Interviewer: How does a small helical binder grip a site made mostly of loops, where greasy side chains lie among charges and exposed backbone? Our target is a Ladderlectin-like protein, possibly a single domain of it.

The target sequence: MWISVAFILALAVSGVNSNGFRHGRRCPPSWEKFEMQCFKFFSDLKPWAEAEKKCLELGGNLASVHDSHTSGFLKTFLRKCASGMPRTWIGAHDAIKNNVWFWSDGSKFDYSDWLTGEPNDNGGKENCVELAYGAEQRWNDLDCATPLNFICLISLPAC

The starting binder, 73 residues long: QDFASMSPKEMMQELTLIYLLFQEAVRERAARNANDPNADDDDDDDDAPAAALDDALLEQIRQLAQKYYERYQ

Predicted starting complex, target first:
């Protein structure tokens, strides 16, 4: 009883006294911060699954988008990273159940910015989602094997 | 992979990634065989059972991911 309480208090005090720095709120070097999220663009053309695997190796996932503010940020961010706003993988897919969309990071699929007429997959062959070139980078479903640029996302801890 | 430590949602996510990576590998092998000038002699007799096994395994992985999705619901 007393040892358990003292142990818990010691852990709490140790965490608070770590100089008051907020190190867990900073993005890694070369990552762009937006609303407690860190984004990084990669120009190494990869199929969707290889891109997701790369993001996982870095401690993140392919980017998820949950509102128009993040959507707008990504368009501005891509313009900074590459001329011409390149075709770019994001974390959405319907690979396991056609027309049921998931984010690879497991967050709720509660926002979309589909290009008019999309998604138009006719048999489950276009199961992954890109930010499309020349379409205000609205979303297009595409064969997951297509090598594209990609964006990784790491979420920072909340306060 | 420790199944005892994974939620249905985590299992679905992991199986989805495995499915897509394996599908990619199967497609890449097929593309290499199509471009190999010697593929016609060696691949016709021996590769048909392996290709059928690959397709069956891919579908089993996808269906298992679907089952975890349905349990997550």
């Amino acid at each position: 009883m007393w040892i358990s309480v003292a142990f818990i208090l010691a852990l709490a005090v140790s965490g608070v006294n770590s100089n008051g720095f907020r190190h867990g709120r900073r993005c890694p070097p070369s990552w762009e911060k937006f609303e407690m999220q860190c984004f990084k663009f990669f120009s190494d053309l990869k199929p969707w699954a290889e891109a997701e695997k790369k993001c996982l190796e870095l401690g993140g996932n392919l980017a998820s988008v949950h509102d128009s503010h993040t959507s707008g940020f990504l368009k501005t961010f891509l313009r900074k990273c590459a001329s011409g706003m390149p075709r770019t993988w994001i974390g959405a897919h319907d690979a396991i159940k056609n027309n049921v969309w998931f984010w690879s990071d497991g967050s709720k699929f509660d926002y979309s910015d589909w290009l008019t007429g999309e998604p138009n997959d006719n048999g489950g062959k276009e199961n992954c989602v890109e930010l499309a070139y020349g379409a205000e980078q609205r979303w297009n479903d595409l064969d997951c094997a297509t090598p594209l640029n990609f964006i990784c996302l790491i979420s920072l801890p909340a306060c | 992979q420790d199944f005892a430590s994974m939620s249905p949602k985590e299992m679905m996510q992991e199986l989805t990634l495995i499915y897509l990576l394996f599908q990619e590998a199967v497609r890449e092998r097929a593309a290499r065989n199509a471009n190999d000038p010697n593929a016609d002699d060696d691949d016709d007799d021996d590769d048909a059972p392996a290709a059928a096994l690959d397709d069956a395994l891919l579908e089993q992985i996808r269906q298992l991911a679907q089952k975890y999705y349905e349990r997550y619901q």

Designer: It has to cover the nonpolar surface while leaving polar groups with partners or water. The binder's first helix lies across target Trp48, Ala49 and the loops bearing Ile96 and Gly106, and its second helix meets the Ile96 loop too. All structures and binding outcomes here are computed, not measured.

Interviewer: The first step changes binder Tyr19 to Pro and Leu20 to Tyr. Does binding rise?

Designer: No, predicted binding falls sharply, and no reliable pose emerges. Tyr19 only grazes target Ala95, but Leu20 nestles against target Trp48, Ala95 and Cys144. Proline may break the helix, and tyrosine may be too bulky for that spot; either could be responsible. The starting design remains the running best.

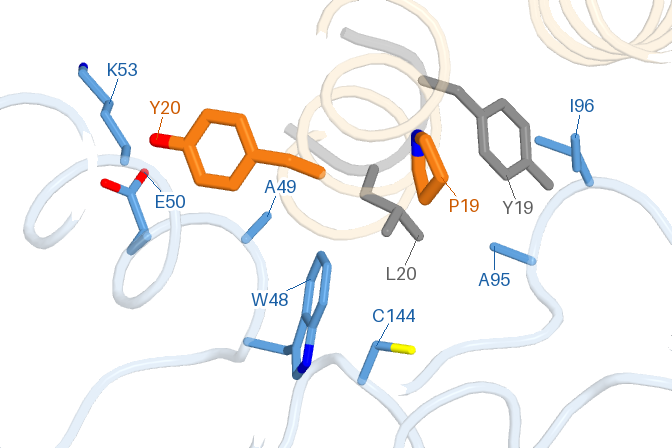
Tyr19 to Pro and Leu20 to Tyr, overlaid on the earlier pose near target Trp48, Ala95 and Cys144, with old side chains gray, new ones orange and target residues blue. Dashes in these pictures mark polar contacts in a single prediction; a bond that most other predictions lack is treated as absent in the text.

Interviewer: Would Met12 to Glu disrupt binding?

Designer: Yes, it is predicted to disrupt it severely. Met12 rests on target Ile96 and Phe102, whereas the glutamate variant finds no dependable placement. Burying a carboxylate against these hydrophobic residues probably costs too much, so Met12 stays.

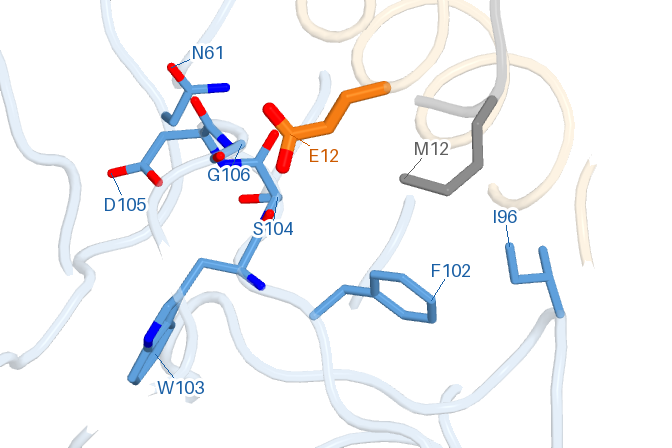
Met12 to Glu, overlaid on the earlier pose near target Ile96 and Phe102.

Interviewer: Claim: with Asp47 to Asn and Ala50 to Arg, the variant and the running best bind about equally. True or false?

Designer: True, as modelled. Neither position, both in the binder's second helix, touches the target consistently before or after. Binder Gln66 loses its hydrogen bond to the backbone of target Ile96, at no evident cost. The pair is not kept.

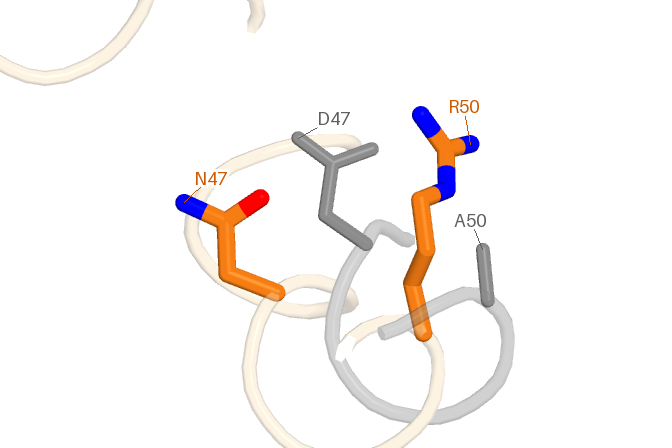
Asp47 to Asn and Ala50 to Arg, with the old binder overlaid on the new pose and no target residue near enough to draw.

Interviewer: What happens to binding with Gln13 to Arg?

Designer: It is predicted to go up. Glutamine hydrogen-bonds to the backbone of target Ser104. Arginine keeps that bond, adds one to the backbone of target Asp105, and lies against Asp105 and Gly106. Its length and multiple donors seem well suited to this loop's carbonyls. This variant becomes the running best.

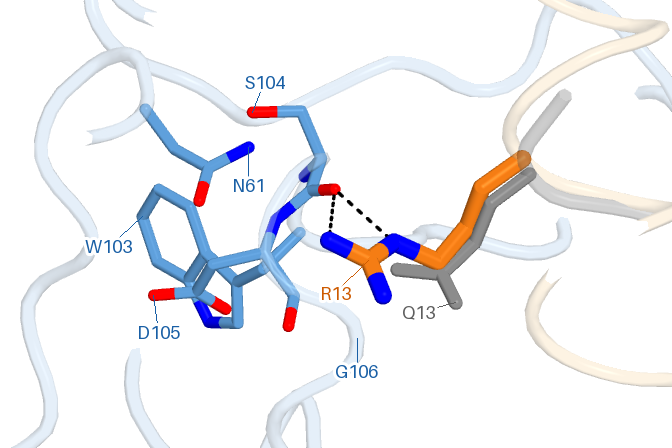
Gln13 to Arg beside target Ser104, Asp105 and Gly106.

Interviewer: Does binding rise after Met12 to Lys together with Arg13 to Gln?

Designer: No, computed binding drops steeply, with no trustworthy pose. Met12 had covered target Phe102, and Arg13 had held the Ser104 loop. Since the starting design docks with Gln13, lysine is the likelier cause: position 12 appears to reject either charge. Both substitutions are discarded.

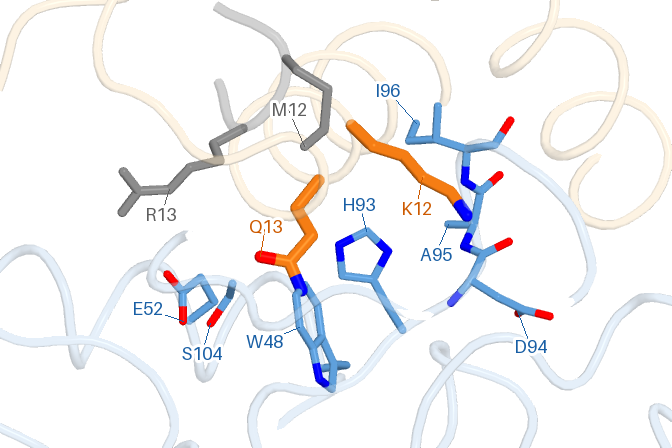
Met12 to Lys and Arg13 to Gln, overlaid on the earlier pose near target His93, Ile96 and Ser104.

Interviewer: Would Arg62 to His plus Gln66 to Met disrupt binding?

Designer: Yes, the prediction is weaker binding. Both original residues, in the second helix, lean on target Ile96, and Arg62 bonds to its backbone. Histidine preserves those contacts and adds a bond to the backbone of target Ala95, while methionine touches target Ile96 and Lys97. The contacts don't explain the decline. The running best stands.

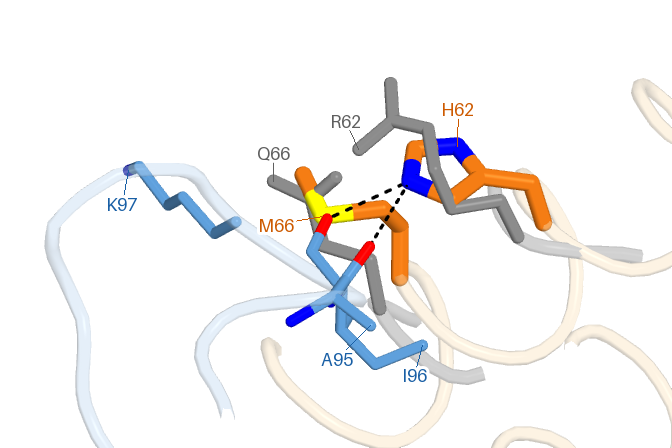
Arg62 to His and Gln66 to Met beside target Ala95, Ile96 and Lys97.

Interviewer: Claim: Glu24 to Ser with Gln66 to Arg leaves binding about equal. True or false?

Designer: False; the variant is expected to bind better. Glu24 sits on target Pro47, close to the like charge of target Glu50. Serine still touches the proline without that repulsion. At position 66, arginine trades packing on target Ile96 for a hydrogen bond to its backbone. Either could help, and both join Arg13 in the running best.

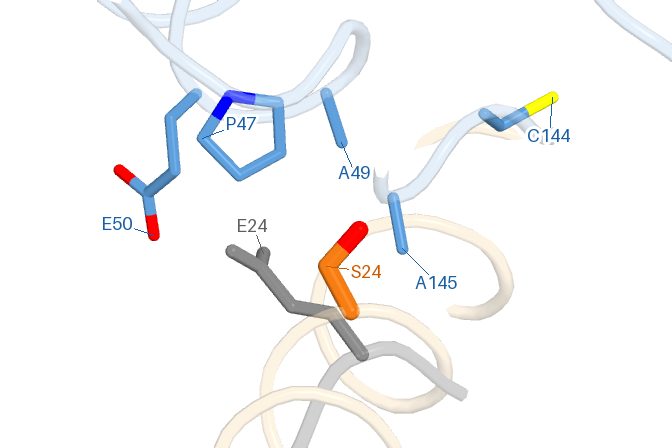
Glu24 to Ser near target Pro47 and Glu50.

Interviewer: What happens with Ala25 to Glu?

Designer: Predicted binding stays put. Although it neighbours binder Ser24, position 25 makes no lasting target contact as either residue, so the new charge probably just sits in water. Ala25 is retained.

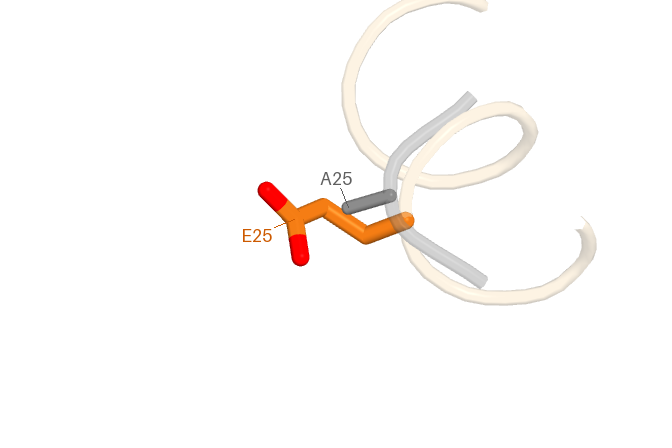
Ala25 to Glu, with no target residue near enough to draw.

Interviewer: Does binding rise after Leu20 to Ile?

Designer: No, it falls a long way in the prediction. Isoleucine still meets target Trp48 and Ala95, but exchanges Cys144 for Ala49, and the pose shifts. Binder Arg62 gains a bond to target Asn98, while binder Arg13 loses its bond to Ser104 and its packing on Gly106. Branching nearer the backbone may keep the helix from seating as before, even with equally greasy chemistry. Leu20 stays.

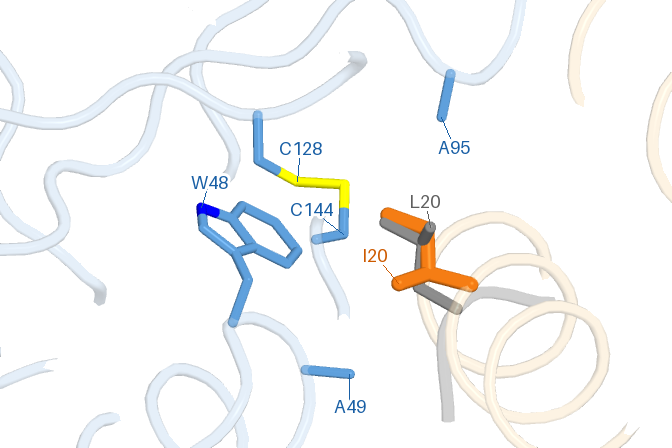
Leu20 to Ile among target Trp48, Ala49, Ala95 and Cys144.

Interviewer: Would Lys9 to Gln disrupt binding?

Designer: Yes, modelled binding weakens. Lysine lies against target Gly106 and bonds to its backbone; the shorter, neutral glutamine makes no sustained contact. One helical turn away, binder Arg13 also loses its bonds to target Ser104 and Asp105, suggesting that these basic residues hold the loop together. We keep Lys9.

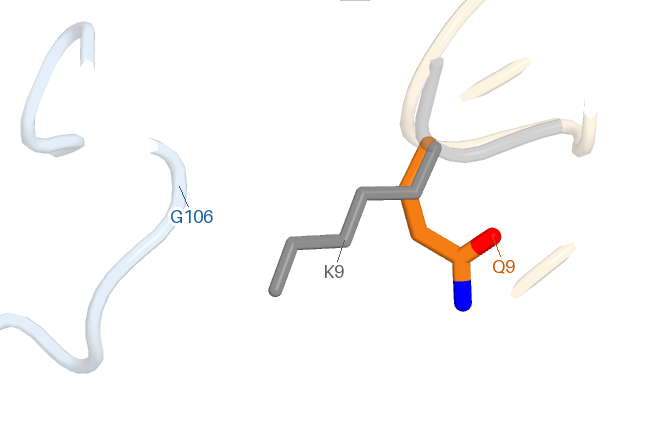
Lys9 to Gln beside target Gly106.

Interviewer: Claim: Leu21 to Tyr with Gln23 to Arg binds about as well as the running best. True or false?

Designer: False; it is predicted to bind far worse. Tyrosine covers target Ala49 and Glu50 as leucine does, and position 23 goes from brushing target Cys144 to hydrogen-bonding with target Asn127. Yet binder Arg13 loses its bonds to the Ser104 loop and now touches target Leu56. A local gain may be costing the grip further along, though I can't say through which substitution. Neither is kept.

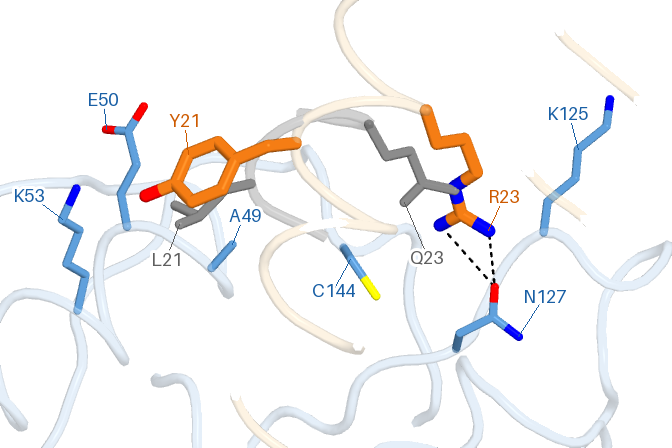
Leu21 to Tyr and Gln23 to Arg near target Ala49, Glu50, Asn127 and Cys144.

Interviewer: What happens with Met12 to Ile and Tyr19 to Met?

Designer: Expected binding goes down heavily. Position 19 touches target Ala95 either way, but Ile12 reaches only target Ile96, giving up Phe102. Binder Thr16 also comes off Ile96, and Arg13 loses its Ser104 bond. Methionine's flexible reach at position 12 may matter, although the paired change prevents firm blame. The running best is unchanged.

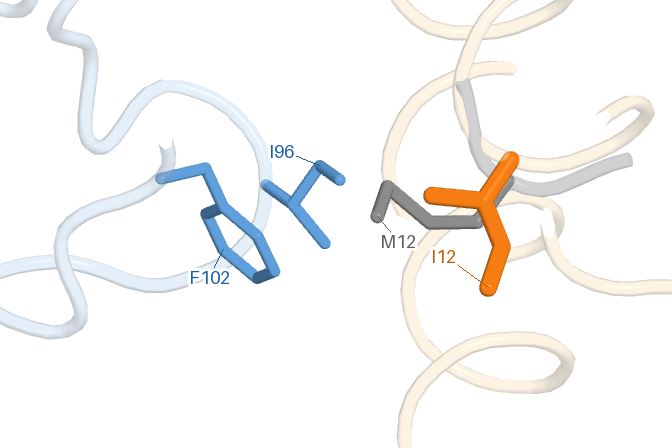
Met12 to Ile beside target Ile96 and Phe102.

Interviewer: Does binding rise after Arg27 to Glu and Tyr69 to Leu?

Designer: No, the computed binding falls. Arg27's salt bridge with target Asp143 gives way to a pairing of like charges. Tyr69 spans target Ile96, Val100 and Phe102, whereas leucine touches Lys97 and Phe102, and binder Met12 slips off Ile96. Either change looks potentially costly, and the pair is set aside.

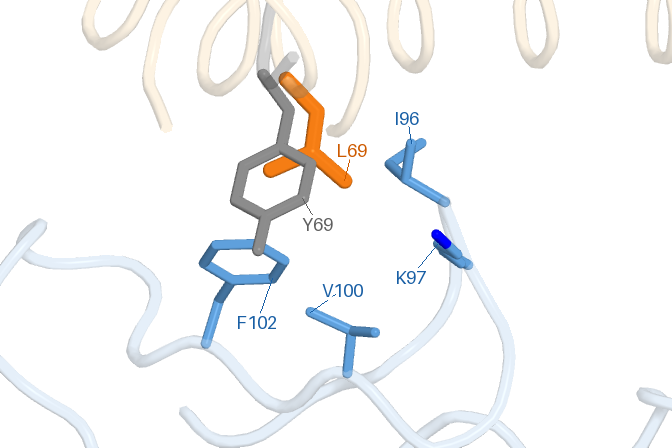
Tyr69 to Leu near target Ile96, Lys97, Val100 and Phe102.

Interviewer: Would Arg27 to Glu alone disrupt binding?

Designer: No, predicted binding looks undisturbed. Glutamate again replaces the salt bridge with a like charge near target Asp143, while still resting on target Ala145. Perhaps water screens the charges at this end of the interface. That points to Tyr69 to Leu as the likely cost in the previous step. With nothing gained, Arg27 stays.

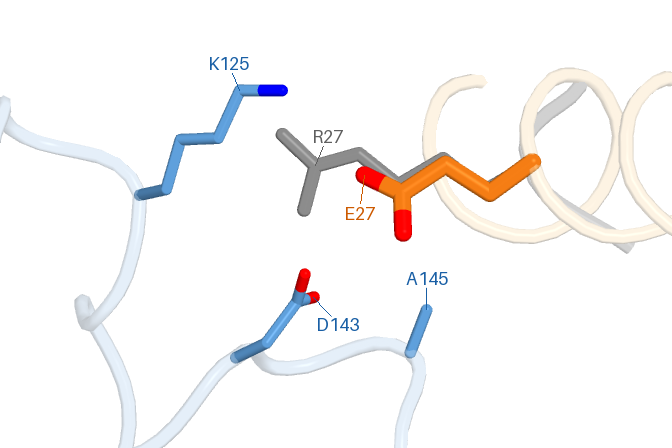
Arg27 to Glu near target Lys125, Asp143 and Ala145.

Interviewer: Claim: the Thr16 to Ser variant and the running best bind about equally. True or false?

Designer: True, according to the prediction. Threonine touches target His93 and Ile96; serine, lacking the methyl group, keeps only Ile96. Binder Met12 and Tyr69 lose contact with Ile96 as binder Arg66 gains it, so packing there seems able to rearrange. Thr16 is retained.

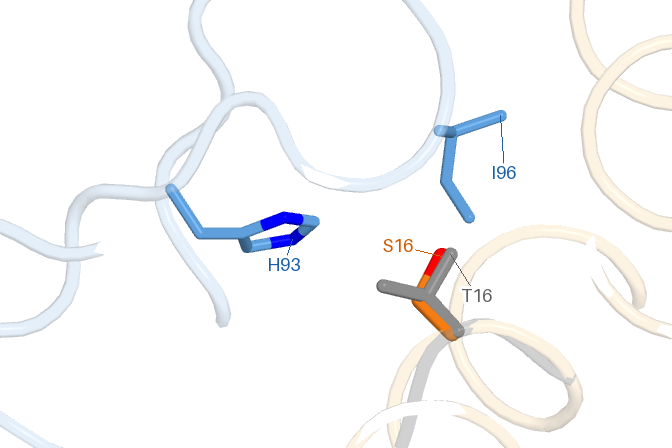
Thr16 to Ser beside target His93 and Ile96, with the old binder overlaid on the new pose.

Interviewer: What happens with Leu20 to Ile and Tyr69 to Leu together?

Designer: Binding is predicted to go down greatly. Isoleucine keeps leucine's target partners this time and adds Ala49, yet the pose shifts again and binder Arg13 loses its Ser104 bond. Leu69 again gives up target Ile96 and Val100. Ile20 alone suffices for a large decline, which suggests that its shape matters more than which residues it touches. Neither substitution is adopted.

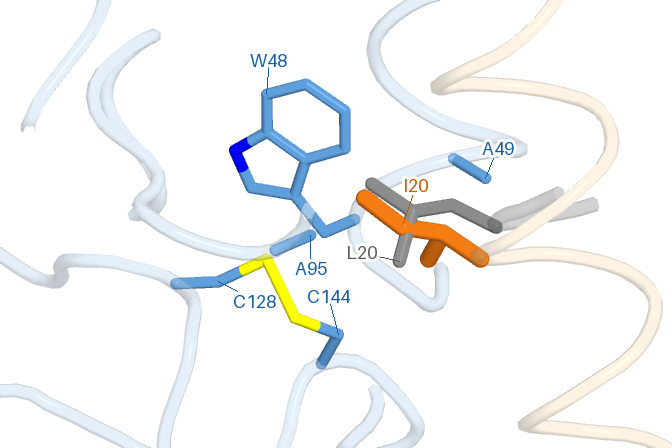
Leu20 to Ile near target Trp48, Ala49, Ala95 and Cys144.

Interviewer: Which design comes out best overall?

Designer: The one carrying Gln13 to Arg, Glu24 to Ser and Gln66 to Arg. It has a confidently modelled interface and is predicted to bind far better than the start.

Its sequence: QDFASMSPKEMMRELTLIYLLFQSAVRERAARNANDPNADDDDDDDDAPAAALDDALLEQIRQLARKYYERYQ

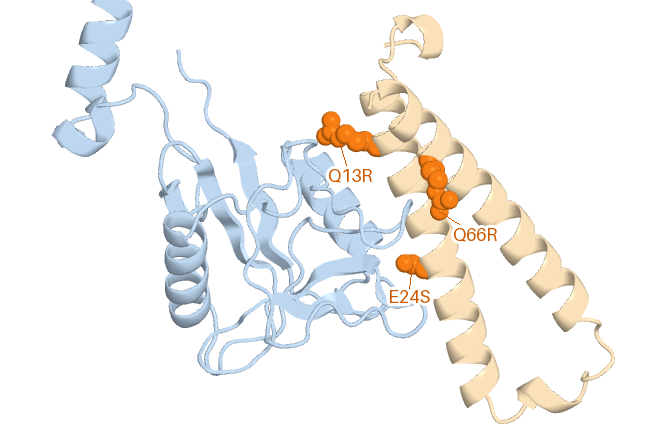
The final complex, with the target pale blue, the binder pale orange and side chains that differ from the start as orange spheres.

Interviewer: So what does this target want from a binder?

Designer: The predictions favor well-shaped hydrophobic contacts flanked by hydrogen bonds to loop backbone. Binder position 20 prefers leucine against target Trp48, Ala95 and Cys144. Position 12 suits a flexible, uncharged methionine over target Ile96 and Phe102, probably helped by the broad ring of Tyr69. The long, basic Lys9 and Arg13 hold the target's backbone from Ser104 to Gly106. Ser24, which avoids repelling target Glu50, and Arg66, which bonds to the Ile96 backbone, are favored as a pair. Leu21 and Arg62 are sensible to keep, though neither is changed in isolation.

The predictions argue against charge at position 12, isoleucine at 20 and glutamine at 9, and proline within the first helix is suspect. They tolerate serine at 16, a reversed charge at 27 and changes away from the interface, but show no benefit from them.